User: The target is a polymer-forming cytoskeletal protein from Caenimonas sedimenti.

Target sequence: MSRTARSSRPRRSTSLTEETCPQWQVAFDPVAMNVVNRIAAGTIQVGSIRCSGGLVVEGRIEGSVEVVGGPLWLLASGEIQGKVTVEGDAYLMGTIHSAPDGTLSEVYARGVAYLCETLQAKANVTAQALQTFHGMLVYGKLRTFKQMQDEAAQASNAACAKPSAAPVPDAARASAPHQRVPELA

Starting binder: SKEREYLSILARMAGLMRYARPRLQEIAAAAAEEGEEEAAEEDEELQRGFARQLRRYERRLRAVYSQ

Modelled complex:
């Protein structure tokens, strides 16, 4: 039984190709993406960087990254260690490292975070929406901002409503509070 | 210009991800709900096709400034 790919596949390529799908036309407007900043391969940026306009990372960033007014592109060769805040979408294909002490990096994207096949991340990722692709590896939490808000509401209710005389051995209350952004951010 | 070509390729990569996202979600939901092996195989094939196309764009992207 040789189930070689003899075109039995649904023509998903037809629905995935740019040439056959008009909705791709918005995505073909490079000016609208406003990507104007580039960390080239071989560059190591250490410290805080704040970009007005989108940022594409081919090299390495160690520290804090803030991107406003455009998306973040972490290409497959790119590396980041630290805290990342993106006003728009984040396209994550490269490597995100934990700190030397093991502390996970943090990624916040106010748009969609695309977690692509080549992504290897030791990070928590919080976004307006998450899109995961086959093969991505994330060692950390993946949450939407709505999920984070719901977790904060649950923690607040538990603190108020339950004078817990019953000792419930829950690991769940160990570290959740500082992830709560009850109104912040 | 090289900058324009670079940005054009990024825009195509964005379109691929934005268009493929709802389709992949539909396939994953159908597979989970049906428990069908054929739906799971179709989803894997679609994701591999997406990944292959994305890698082609990434190779072109790297070539833009490597002269």
């Amino acid at each position: 039984m040789s189930r070689t790919a003899r075109s039995s596949r649904p023509r998903r390529s037809t629905s995935l190709t740019e040439e056959t799908c008009p909705q791709w036309q918005v995505a073909f407007d490079p000016v609208a993406m406003n990507v104007v900043n580039r960390i080239a391969a071989g560059t190591i940026q250490v410290g805080s960087i704040r970009c007005s306009g989108g940022l594409v990372v081919e090299g390495r960033i160690e520290g804090s990254v803030e991107v406003v007014g455009g998306p973040l592109w972490l290409l497959a060769s790119g590396e980041i260690q630290g805290k990342v805040t993106v006003e728009g979408d984040a396209y994550l294909m490269g490597t995100i490292h934990s700190a030397p002490d093991g502390t996970l990096s943090e990624v916040y994207a106010r748009g969609v975070a695309y977690l692509c096949e080549t992504l290897q991340a030791k990070a928590n990722v919080t976004a307006q929406a998450l899109q995961t692709f086959h093969g991505m590896l994330v060692y950390g939490k993946l949450r939407t901002f709505k999920q984070m808000q719901d977790e904060a509401a649950q923690a607040s209710n538990a603190a108020c409503a339950k004078p817990s005389a019953a000792p419930v051995p829950d690991a769940a209350r160990a570290s959740a509070p500082h992830q709560r952004v009850p109104e912040l951010a | 210009s090289k900058e324009r070509e670079y940005l054009s390729i990024l825009a195509r990569m964005a379109g691929l991800m934005r268009y493929a996202r709802p389709r992949l979600q539909e396939i994953a939901a159908a597979a989970a709900e049906e428990g069908e092996e054929e739906a799971a195989e179709e989803d894997e094939e679609l994701q591999r096709g997406f990944a292959r196309q994305l890698r082609r764009y990434e190779r072109r992207l790297r070539a833009v400034y490597s002269q």

Model: Every structure and binding effect described here is a computational prediction, not a measurement.

User: The first trial changes binder Leu7 to Gln, Ala11 to Gln, Glu41 to Arg and Glu45 to Arg. What happens?

Model: Leu7 rests on target Val35, and Ala11 on target Phe28 and Pro30; neither glutamate has a lasting contact. The set is predicted to be neutral, so the starting binder remains the template. The pose shifts, with Gln7 hydrogen-bonding to Val35's backbone and Gln11 meeting target Met33, perhaps offsetting the lost packing.

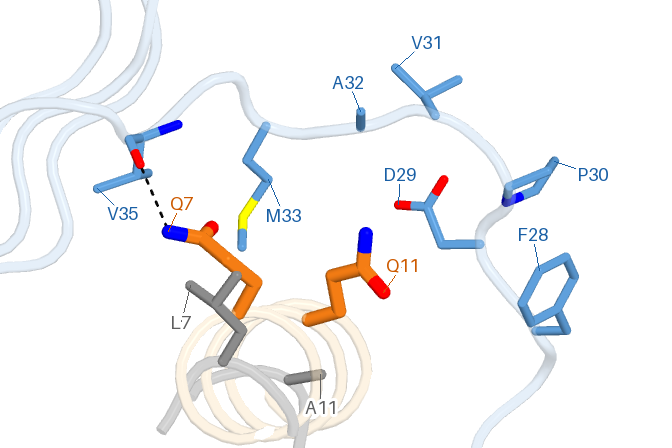
Ala11 to Gln and Leu7 to Gln near target Phe28, Pro30, Met33 and Val35, with old side chains gray, new ones orange and target residues blue. The close-ups each come from a single predicted structure, whose polar contacts are dashed; a bond that most other predictions lack is treated as absent in the text.

User: What about Leu7 to Trp, Arg21 to Leu, Leu46 to Ser and Tyr65 to Met?

Model: Leu7, Arg21 and Tyr65 touch target Val35, Gln131 and Arg38 respectively; Leu46 has no regular partner. The modelled interaction gets much weaker. Trp7 adds target Pro30, Leu21 moves to target Phe133, Ser46 hydrogen-bonds to the backbone of target Thr14, and Met65 keeps Arg38. These contacts don't explain the drop.

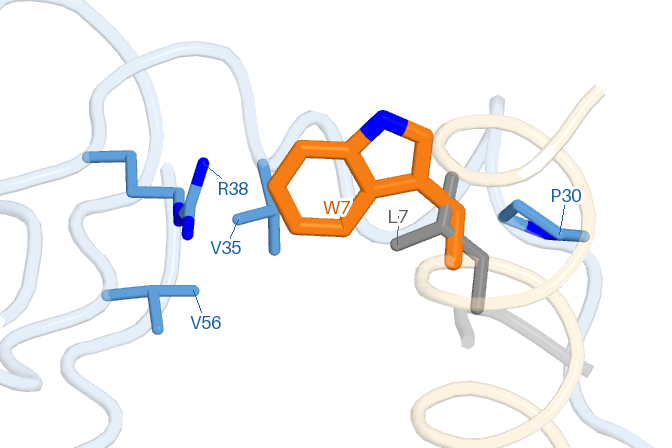
Leu7 to Trp beside target Pro30 and Val35.

User: And Glu34 to Val with Glu45 to Ile?

Model: Neither glutamate consistently reaches the target. The pair is predicted to be beneficial and enters the template. Val34 only grazes target Arg9 and Ile45 finds no stable partner, but the binder shifts, bringing its Leu10 and Ala11 against target Met33. The benefit may be indirect.

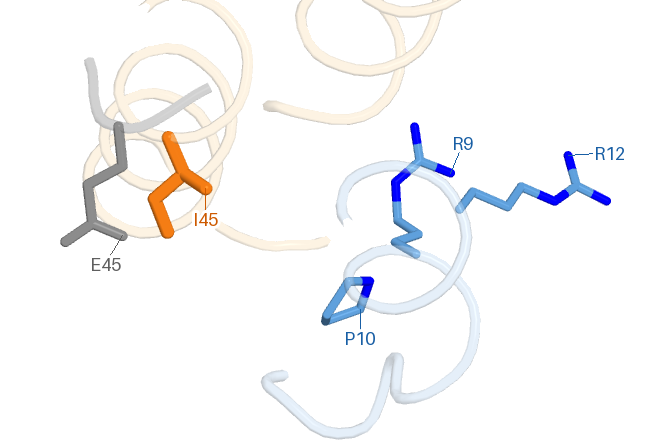
Glu45 to Ile with target Arg9, Pro10 and Arg12.

User: How do Leu10 to Phe and Glu42 to Lys fare?

Model: Leu10, in the first helix, nestles against target Met33, Val35 and Trp73; Glu42 brushes target Arg9. This is a far poorer predicted binder. Phe10 meets target Ala32, Val56 and Trp73, Lys42 has no partner, and binder Leu7 loses Val35. The ring may be too bulky for this hydrophobic patch, though the charge reversal could also matter.

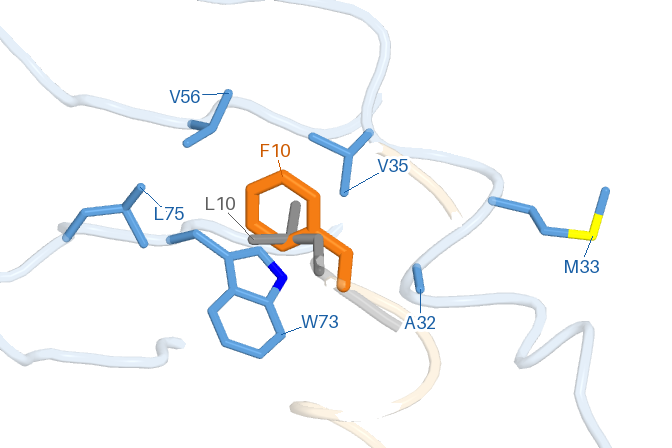
Leu10 to Phe among target Met33, Val35, Val56 and Trp73.

User: What does Ala51 to Arg do?

Model: Ala51, in the second helix, hardly reaches target Glu117. The variant is predicted to bind more tightly and becomes the template. Arg51 lies against Glu117 and forms a salt bridge, so its length and positive charge probably explain the gain.

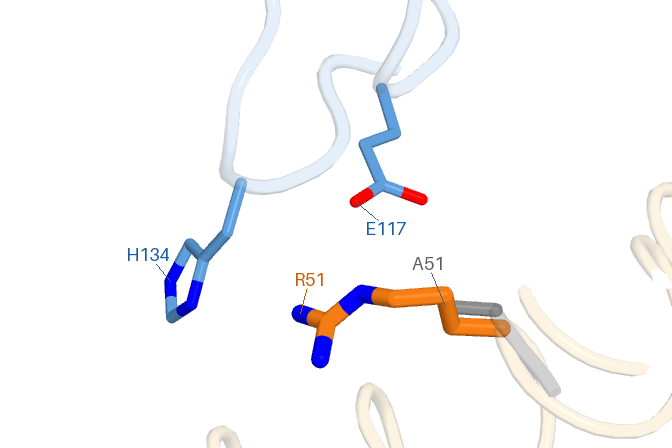
Ala51 to Arg near target Glu117 and His134.

User: And Met17 to Leu?

Model: Met17, in the first helix, sits among target Trp73, Tyr91, Tyr114 and Cys116. The edit is predicted to be strongly deleterious. Leu17 trades Tyr114 for target Phe133, while binder Arg21 loses target Val112 and Tyr114. Branched leucine may fit this aromatic pocket less well than flexible methionine.

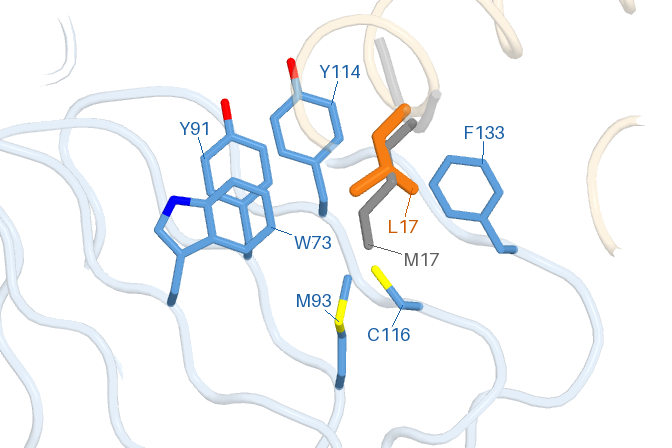
Met17 to Leu among target Trp73, Tyr91, Tyr114 and Phe133.

User: What comes of Tyr65 to Trp?

Model: Tyr65, near the binder's end, leans on target Arg38. The swap is predicted to be harmless, but the template keeps tyrosine. Trp65 makes the same contact, suggesting that either aromatic face serves.

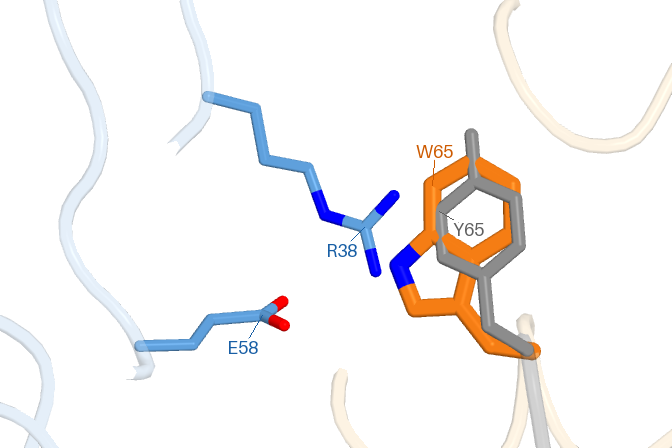
Tyr65 to Trp beside target Arg38 and Glu58.

User: Suppose we combine Tyr6 to Ser, Ala11 to Gln, Met17 to Phe and Glu58 to Leu?

Model: Tyr6 touches target Val56 and hydrogen-bonds to target Glu58. Ala11 contacts target Pro30 and the Phe28 backbone, Met17 occupies the aromatic pocket, and the binder's own Glu58 lies on target Met93. The modelled interaction gets stronger, and all these edits join the template.

In a shifted pose, Ser6 lets go, Gln11 hydrogen-bonds to the target backbone at Val31 and Met33, and Leu58 stays on Met93. Phe17 keeps methionine's partners and adds target Met93 and Phe133. Its ring plausibly fills the pocket better, but no edit can be credited alone.

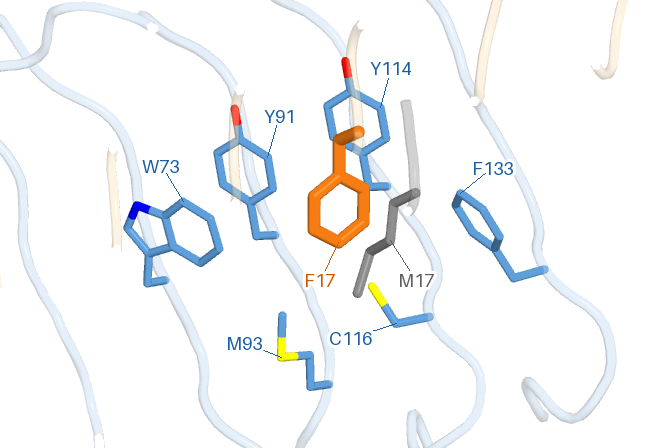
Met17 to Phe among target Trp73, Tyr91, Met93, Tyr114 and Phe133.

User: What about Arg55 to Gln?

Model: Arg55 forms a salt bridge with target Glu117. The edit is predicted to be neutral and is not kept. The pose shifts and Gln55 makes no lasting contact; binder Arg51 may be partner enough for Glu117.

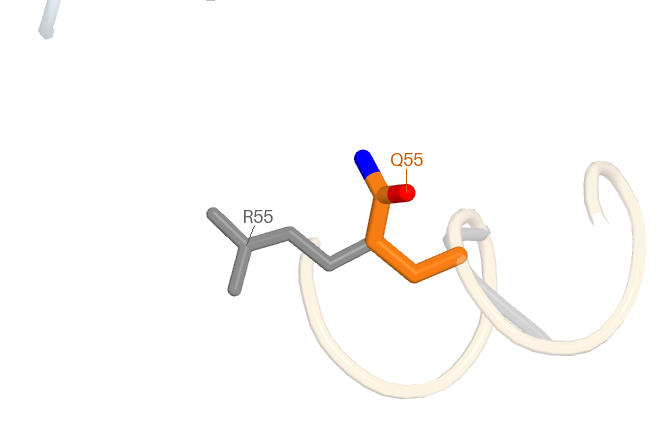
Arg55 to Gln, with the old binder laid onto the new pose and no target residue close enough to draw.

User: And Gln47 to Val?

Model: Gln47 lies against target Phe133 and His134, hydrogen-bonding to the latter's backbone. The variant is predicted to bind more weakly. Val47 loses these contacts, probably because it is shorter and its side chain cannot hydrogen-bond. Binder Asp43 also loses its bond to His134.

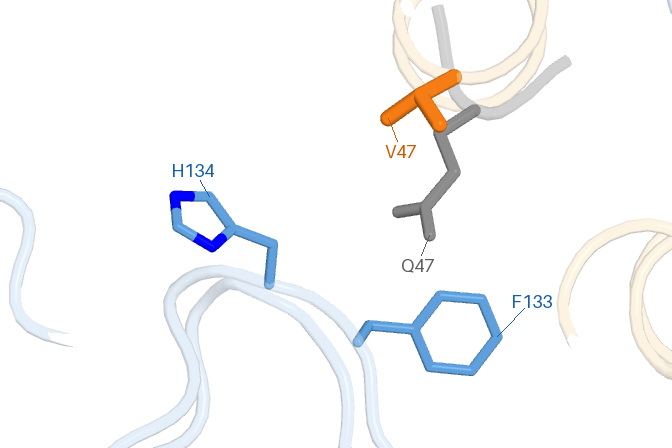
Gln47 to Val beside target Phe133 and His134.

User: How does Arg51 to His compare?

Model: Arg51 pairs with target Glu117. The modelled interaction stays about level, so arginine remains. In a shifted pose, His51 hydrogen-bonds to Glu117 and touches target Phe133, which may compensate for the lost salt bridge.

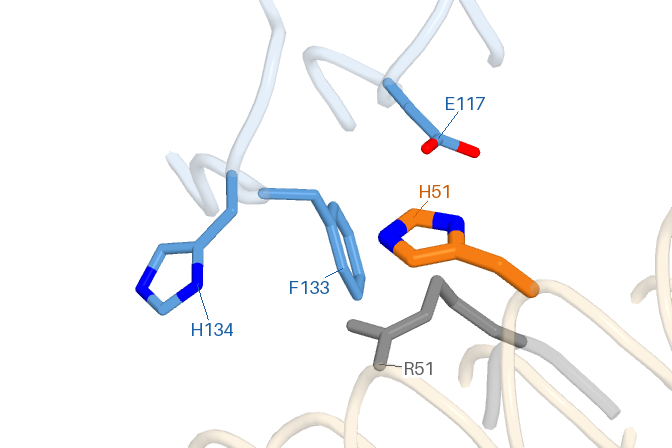
Arg51 to His near target Glu117, Phe133 and His134.

User: What happens with Asp43 to Tyr?

Model: Asp43 hydrogen-bonds to target His134. The edit is predicted to be very harmful. Tyr43 rests on His134 without that bond, and the binder moves, separating its Gln47 from target Phe133 and its Arg55 from target Glu117. A small polar group seems to suit this spot better than a large ring.

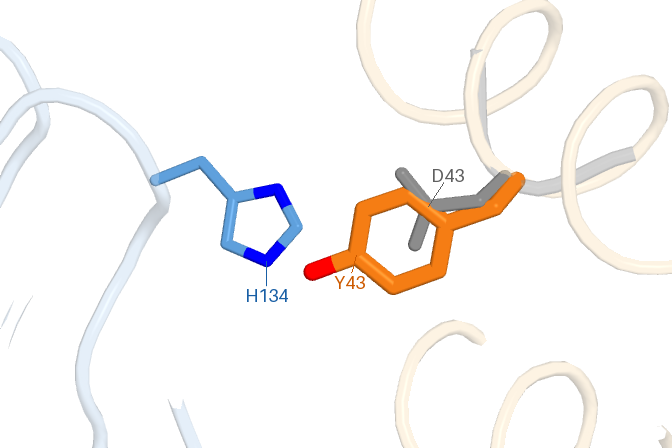
Asp43 to Tyr beside target His134, with the old binder laid onto the new pose.

User: And Phe17 to Met with Tyr57 to Asp?

Model: Phe17 fills the aromatic pocket, while Tyr57 just skims target Phe28. This design is predicted to bind much more weakly. Met17 retains only target Tyr91, Tyr114 and Cys116, and Asp57 has no partner. Poorer pocket filling is a likely cause, although the aspartate may contribute.

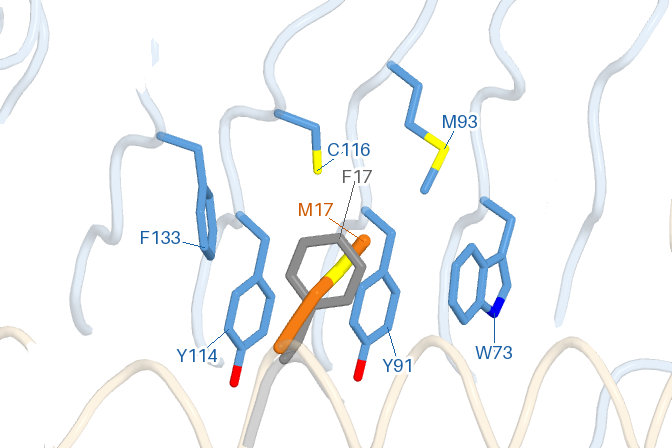
Phe17 to Met among target Trp73, Tyr91, Tyr114 and Phe133, with the old binder laid onto the new pose.

User: What about Phe17 to Ala, Arg18 to Tyr, Leu46 to Tyr and Arg55 to Val?

Model: Phe17 holds the pocket, and Arg18, Leu46 and Arg55 contact target Val31, Trp24 and Glu117 respectively. The result is a much poorer predicted binder, placed too uncertainly to assign contacts. Emptying the pocket is a plausible cause, but is not isolated here.

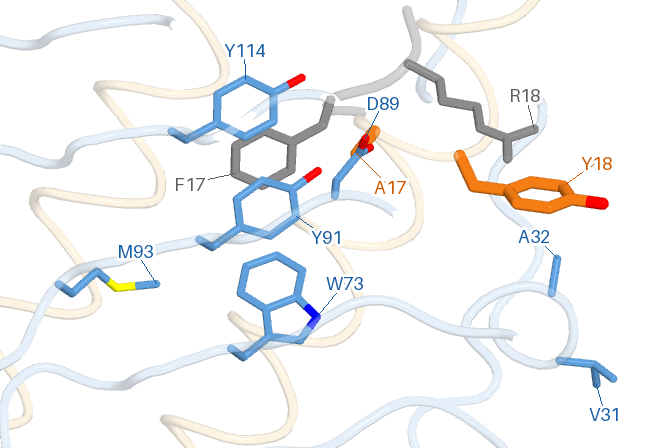
Phe17 to Ala and Arg18 to Tyr with target Val31, Trp73, Tyr91 and Tyr114.

User: And Leu10 to His, Ala14 to Pro, Leu46 to His and Leu58 to Phe?

Model: Leu10 touches target Val35 and Trp73, Ala14 target Val31 and Trp73, Leu46 target Trp24, and Leu58 target Met93. Together the edits are predicted to be highly deleterious, and no reliable pose emerges. Proline may disrupt the first helix, and histidines may suit hydrophobic sites poorly, but the effects cannot be separated.

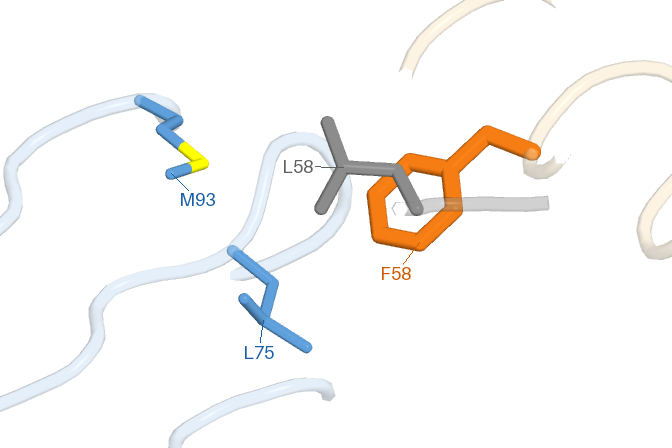
Leu58 to Phe near target Leu75 and Met93, with the variant laid onto the earlier design's pose.

User: Which design is best overall?

Model: The template carrying Tyr6 to Ser, Ala11 to Gln, Met17 to Phe, Glu34 to Val, Glu45 to Ile, Ala51 to Arg and Glu58 to Leu. It is a far better predicted binder than the start, with a confidently modelled interface.

Its sequence: SKERESLSILQRMAGLFRYARPRLQEIAAAAAEVGEEEAAEEDEILQRGFRRQLRRYLRRLRAVYSQ

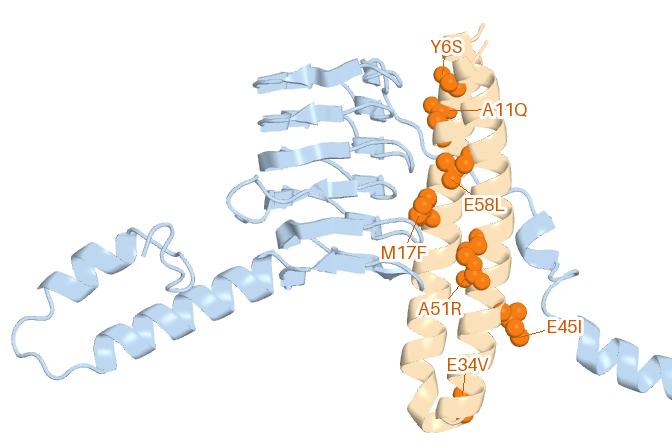
The final complex, with the target pale blue, the binder pale orange and side chains that differ from the start as orange spheres.

User: What does this target want from a binder?

Model: The predictions favor a hydrophobic face on the first helix: Phe17 in the pocket lined by target Trp73, Tyr91, Tyr114 and Phe133, with Leu10 and small Ala14 against Trp73. Nearby, binder Gln11 hydrogen-bonds to the target backbone.

On the second helix, they favor polar Asp43 and Gln47 at target His134, and arginine or histidine at position 51 for target Glu117. Binder Leu46 and Phe50 cover target Trp24, while Leu54 and Leu58 cover target Met93. Binder positions 55 and 65 tolerate some change.

They argue against leucine at binder position 17, tyrosine at 43 and valine at 47. Less certainly, since those edits come in groups, they also disfavor alanine at 17, rings at 10 and proline at 14.